# Binder edits against UDP-N-acetylglucosamine--LPS N-acetylglucosamine transferase

The target is UDP-N-acetylglucosamine--LPS N-acetylglucosamine transferase from Cyanophyceae.

Target sequence: MKLMLVCTSGGHFSTMRDMESFWSQHERVWVTDFKKDTSLLNGLNERVFWLPYQGPRDWKRFLMNLPRSLRVLLLERPDMVLSTGASIAVNFAILSKLLGIRFLYIESISRSDELSLSGKFIYPLADEFYVQWQELTEKYPRAIFRGTVA

Starting minibinder sequence: SDEEFMKEFFEDMEKNMSIEGFINMAMLYVLFVLKKYAEGNPAVVEVDDSEKAFSYDEEYDKKIDKEMEKVFVEFLKEYKEMMKKLQ

All structures and outcomes here are computed predictions, plausible but unconfirmed by measurement.

## 1. Asp65→Leu

The edit Asp65→Leu, in the binder's fourth helix, is computed to be unfavorable. Aspartate forms a salt bridge with target Arg61 and rests against target Met64. Leucine touches both but cannot pair with the arginine's positive charge, which suggests that nonpolar contact is a poor substitute here. The starting sequence remains the best design so far.

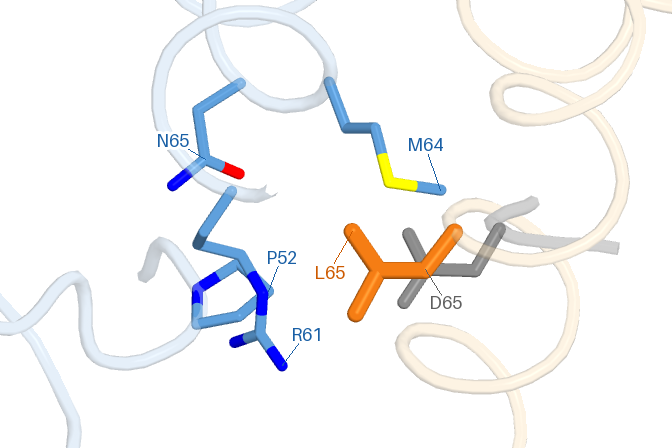
Binder Asp65→Leu, with the old side chain in gray, the new one in orange, and target Pro52, Arg61, Met64 and Asn65 in blue. Dashes in these pictures mark polar contacts in a single prediction; only those that persist from model to model count as bonds in the text.

## 2. Asp65→Ser

At the same binder position, Asp65→Ser is expected to reduce affinity. Serine hydrogen-bonds to target Arg61 but gives up the salt bridge and the contact with target Met64. A small, neutral hydroxyl apparently cannot replace the carboxylate, so aspartate stays.

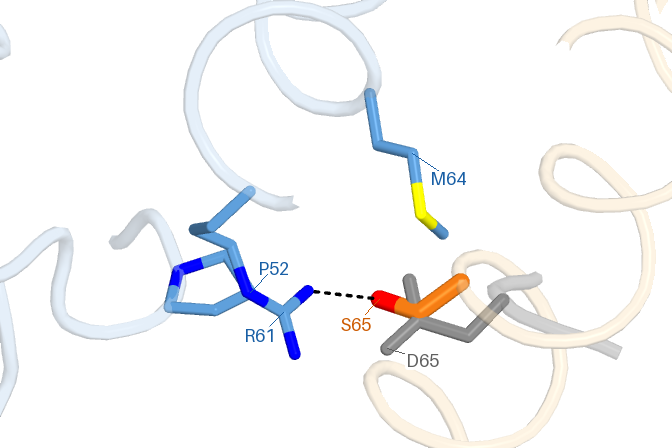
Binder Asp65→Ser with target Pro52, Arg61 and Met64.

## 3. Met13→Phe

Met13→Phe, in the binder's first helix, is computed to be neutral. Methionine lies against target Trp59, whereas phenylalanine finds no lasting partner. Binder Met17 meanwhile picks up target Trp59 and Phe121, which may offset the loss. The edit is not kept.

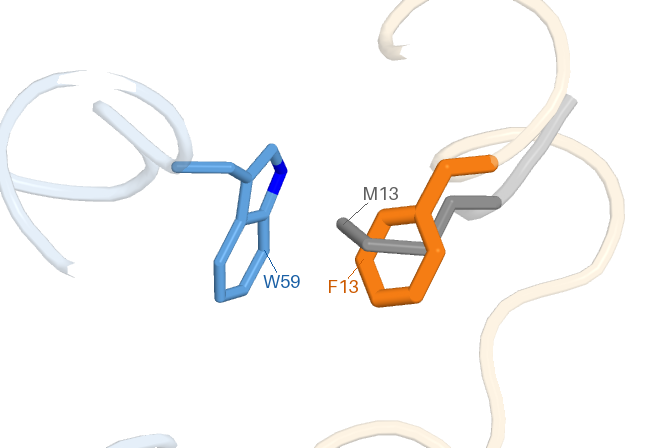
Binder Met13→Phe with target Trp59.

## 4. Asp65→His

The candidate carrying Asp65→His is expected to be a weaker binder. Histidine preserves the contact with target Met64 but not the salt bridge to target Arg61. Leucine, serine and histidine differ widely in shape and polarity, so their shared lack of negative charge is the likeliest explanation. Aspartate is retained.

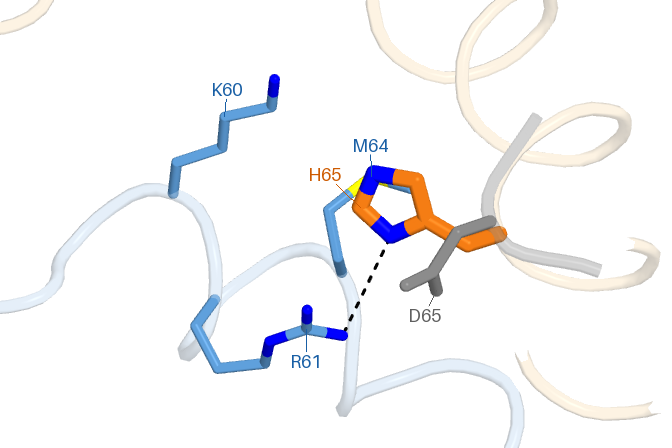
Binder Asp65→His with target Lys60, Arg61 and Met64.

## 5. Phe54→Met

For Phe54→Met, in the loop before the binder's fourth helix, the predicted effect is negligible. The ring contacts target Arg47, Val48, Phe49 and Glu76. Methionine keeps Arg47 and Phe49 and adds a backbone hydrogen bond with target Trp50, perhaps an even trade. Phenylalanine stays.

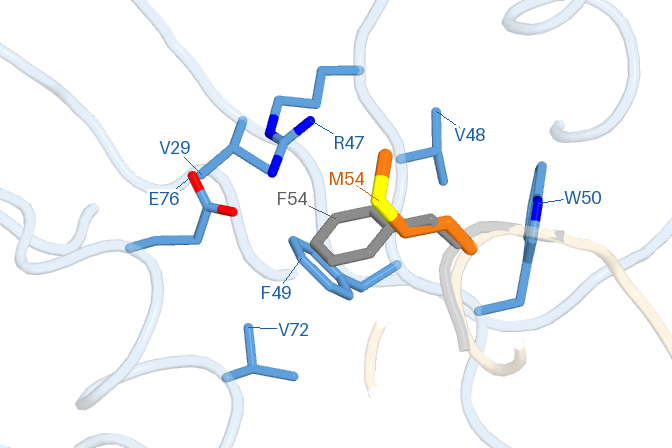
Binder Phe54→Met with target residues including Arg47, Val48, Phe49, Trp50 and Glu76.

## 6. Phe72→Leu

Phe72→Leu, in the binder's fourth helix, is expected to enhance affinity. Both side chains sit against target Leu63 and Met64, so their direct partners do not explain the gain. Elsewhere, binder Glu69 now reaches target Met64, and binder Phe54 reaches target Val29. The smaller leucine may let the helix settle more comfortably on this nonpolar patch. This candidate becomes the best design so far.

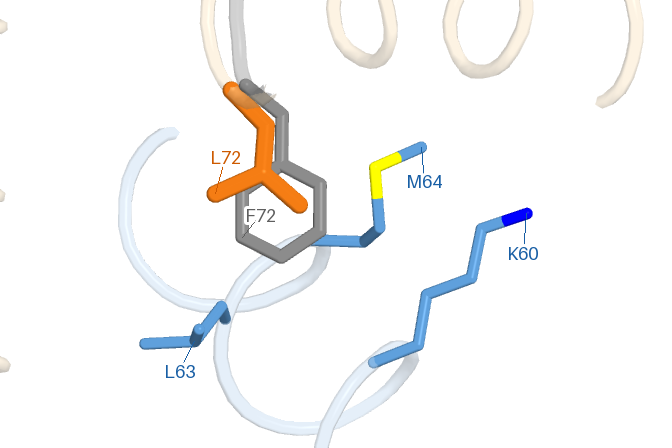
Binder Phe72→Leu with target Lys60, Leu63 and Met64.

## 7. Phe54→Tyr

Added to the binder that now carries Leu72, Phe54→Tyr leaves predicted affinity about the same. Tyrosine keeps most of the ring's contacts, loses target Val29 and hydrogen-bonds to target Glu76. Polar groups must shed water to pair up, which may be why the new bond brings no clear benefit. The edit is set aside.

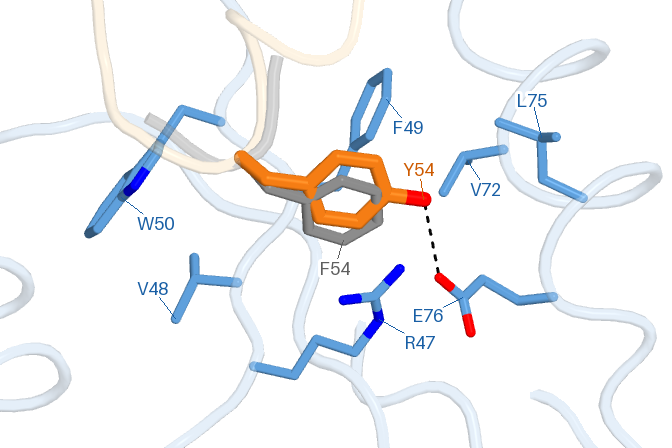
Binder Phe54→Tyr with target residues including Arg47, Val48, Phe49 and Glu76.

## 8. Ser55→Asp

The binder loop edit Ser55→Asp is computed to make little difference. Either residue only grazes target Trp50, so the added charge probably has little to act on. A contact appears between binder Ser50 and target Leu75 without evident benefit, and Ser55 stays in the binder.

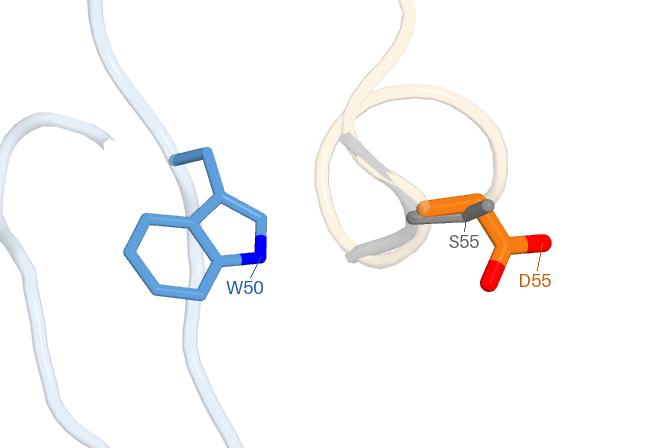
Binder Ser55→Asp with target Trp50.

## 9. Phe22→Leu

With Phe22→Leu in its second helix, the binder is expected to bind about as well as before. Phenylalanine meets the target's aromatic Trp59, Phe62 and Phe121. Leucine loses Phe62, but binder Ala26 takes up that contact and may compensate. The edit is not carried forward.

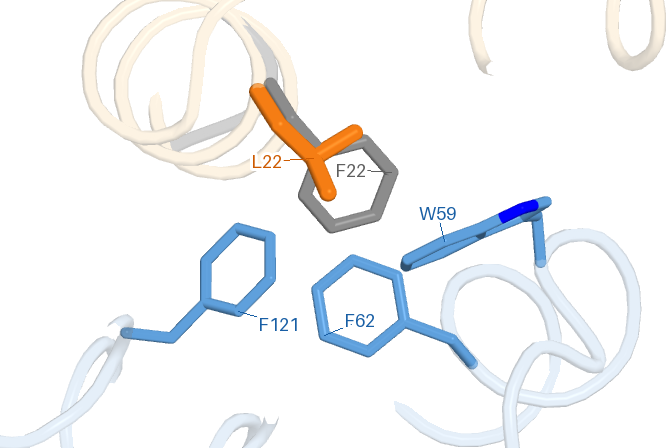
Binder Phe22→Leu with target Trp59, Phe62 and Phe121.

## 10. Asp48→Phe

For Asp48→Phe, in the binder's third helix, the predicted effect is positive. In the best design so far, aspartate merely leans on target Arg71, without the salt bridge it makes in the starting design. Phenylalanine covers target Pro67 and Leu70 and makes a backbone hydrogen bond with Arg71. A nonpolar ring plausibly suits that greasy surface better than a carboxylate does.

The adjoining loop also changes. Binder Ser50, Ala53 and Phe54 gain backbone hydrogen bonds with target Arg71, Arg68 and Trp50, respectively, while some packing is lost, including that of binder Ala53 against target Phe49. The benefit may therefore extend beyond the ring itself. Phe48 joins Leu72 in the best design so far.

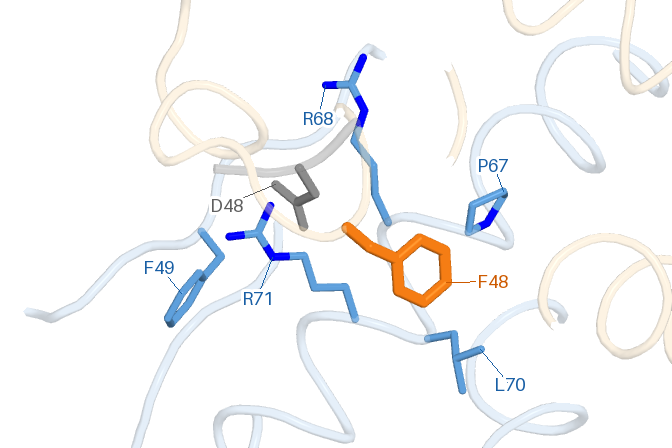
Binder Asp48→Phe with target Phe49, Pro67, Arg68, Leu70 and Arg71.

## 11. Ile19→Gln

Ile19→Gln, in the binder's second helix, has no appreciable predicted effect. Isoleucine touches target Lys120 and Phe121, while glutamine keeps only Phe121. Binder Ile23 also loses target Leu125, but a new salt bridge from binder Asp65 to target Arg68 may restore the balance. Isoleucine remains.

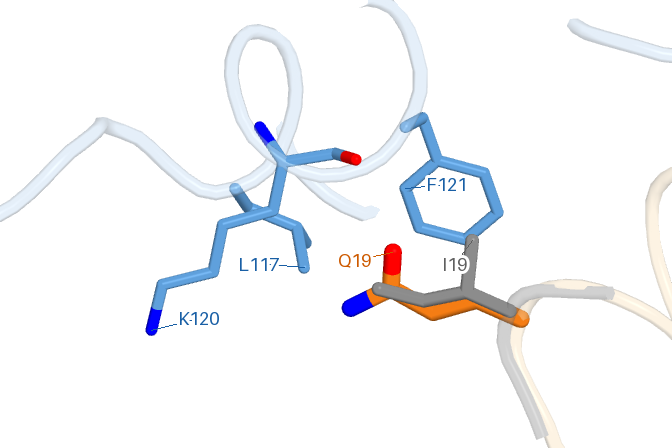
Binder Ile19→Gln with target Leu117, Lys120 and Phe121.

## 12. Met27→Gln

Further along that binder helix, Met27→Gln is computed to be neither favorable nor unfavorable. The contact shifts from target Ile94 to target Leu98. Glutamine is similar to methionine in length, and its methylene groups may supply comparable packing. The best design so far is unchanged.

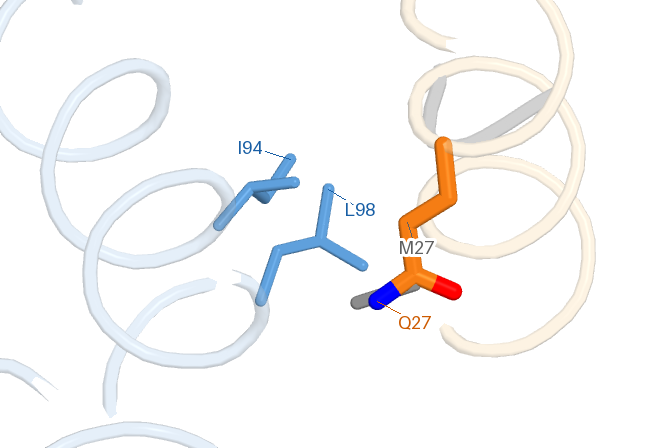
Binder Met27→Gln with target Ile94 and Leu98.

## 13. Val47→Leu

Val47→Leu, in the binder's third helix, is expected to leave affinity much as it is. Both residues contact target Pro67 and Arg68, though leucine loses the backbone hydrogen bond with target Arg71. Other contacts come and go, including a new salt bridge from binder Asp65 to target Arg68, and the changes appear to cancel. Valine is kept.

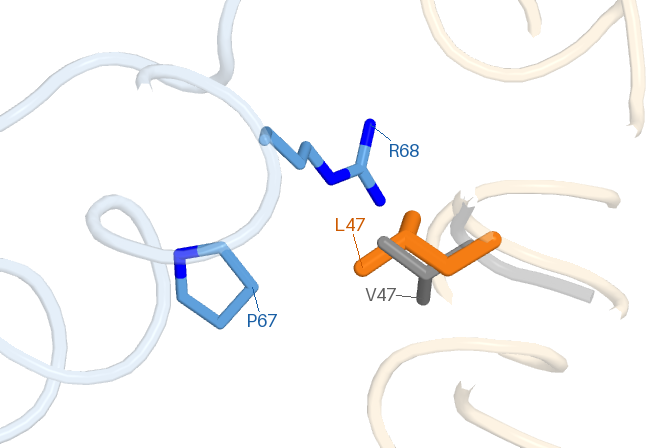
Binder Val47→Leu with target Pro67 and Arg68.

## 14. Asp65→Pro

Back in the binder's fourth helix, Asp65→Pro has a negative predicted effect. Proline loses both the salt bridge to target Arg61 and the contact with target Met64, and binder Phe54 parts from target Leu51 and Arg68. Lacking a backbone NH, proline may also distort the helix, although the missing charge is what all the replacements here share. The edit is dropped.

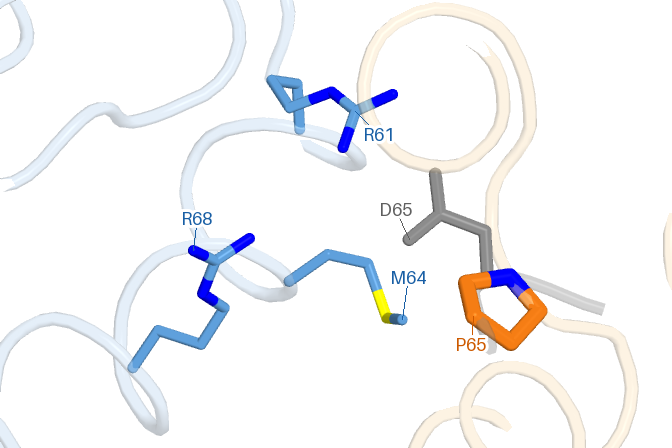
Binder Asp65→Pro with target Arg61, Met64 and Arg68.

## 15. Glu69→Val

One turn along the same helix, Glu69→Val gives a binder of similar expected strength. Valine keeps the contact with target Met64 but loses glutamate's packing and salt bridge with target Lys60. Binder Glu3 pairs with that lysine instead, which may explain why this acid is dispensable. The edit is not adopted.

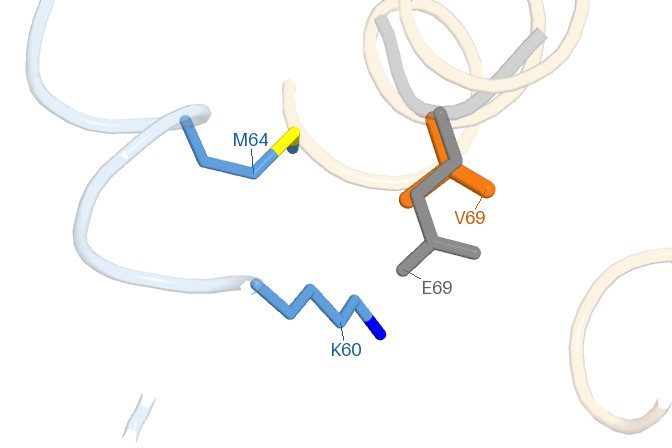
Binder Glu69→Val with target Lys60 and Met64.

## 16. Phe22→Tyr

Phe22→Tyr, in the binder's second helix, is predicted to be neutral. Like leucine, tyrosine holds target Trp59 and Phe121 while target Phe62 passes to binder Ala26. The hydroxyl makes no hydrogen bond to the target, and phenylalanine stays.

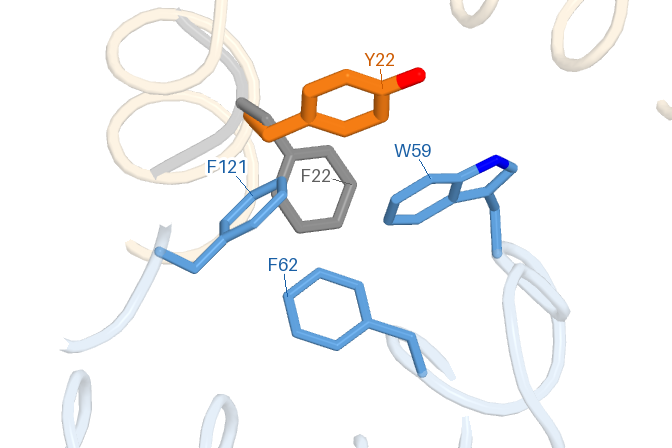
Binder Phe22→Tyr with target Trp59, Phe62 and Phe121.

## The best design and what this target favors

The best design overall is candidate 10, which combines Phe72→Leu and Asp48→Phe. It is expected to be a much stronger binder than the starting design, and its interface is predicted with confidence.

Final sequence: SDEEFMKEFFEDMEKNMSIEGFINMAMLYVLFVLKKYAEGNPAVVEVFDSEKAFSYDEEYDKKIDKEMEKVLVEFLKEYKEMMKKLQ

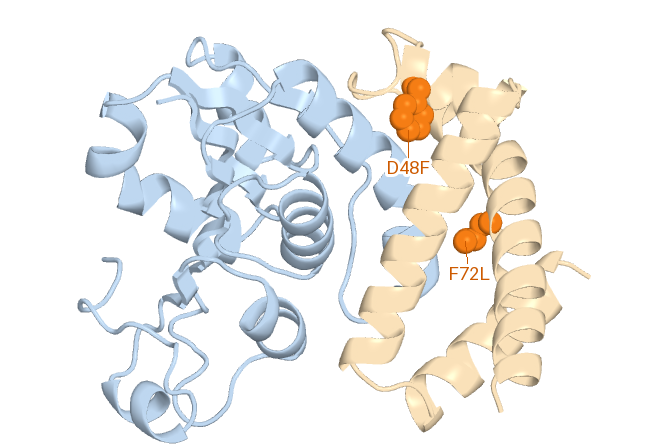
The final complex, with the target in pale blue, the binder in pale orange, and the side chains from Asp48→Phe and Phe72→Leu as orange spheres.

The predictions favor nonpolar coverage of the target's helical surface from Trp59 to Leu70. On the binder, that means phenylalanine over aspartate at position 48, against target Pro67 and Leu70, and leucine over phenylalanine at position 72, against target Leu63 and Met64. Fit seems to matter more than bulk. Binder Phe10, Tyr29, Val30 and Leu34 also cover this surface, though no candidate tests them.

Binder position 22 accepts phenylalanine, leucine or tyrosine against the target's aromatic cluster. Position 54 accepts phenylalanine, methionine or tyrosine, at least before Phe48 is introduced. The edits tried at binder positions 13, 19, 27, 47, 55 and 69 are tolerated but bring no predicted gain.

Finally, the predictions favor aspartate at binder position 65, paired with target Arg61. The change to avoid is removing that charge, since nonpolar and polar replacements alike are expected to reduce affinity.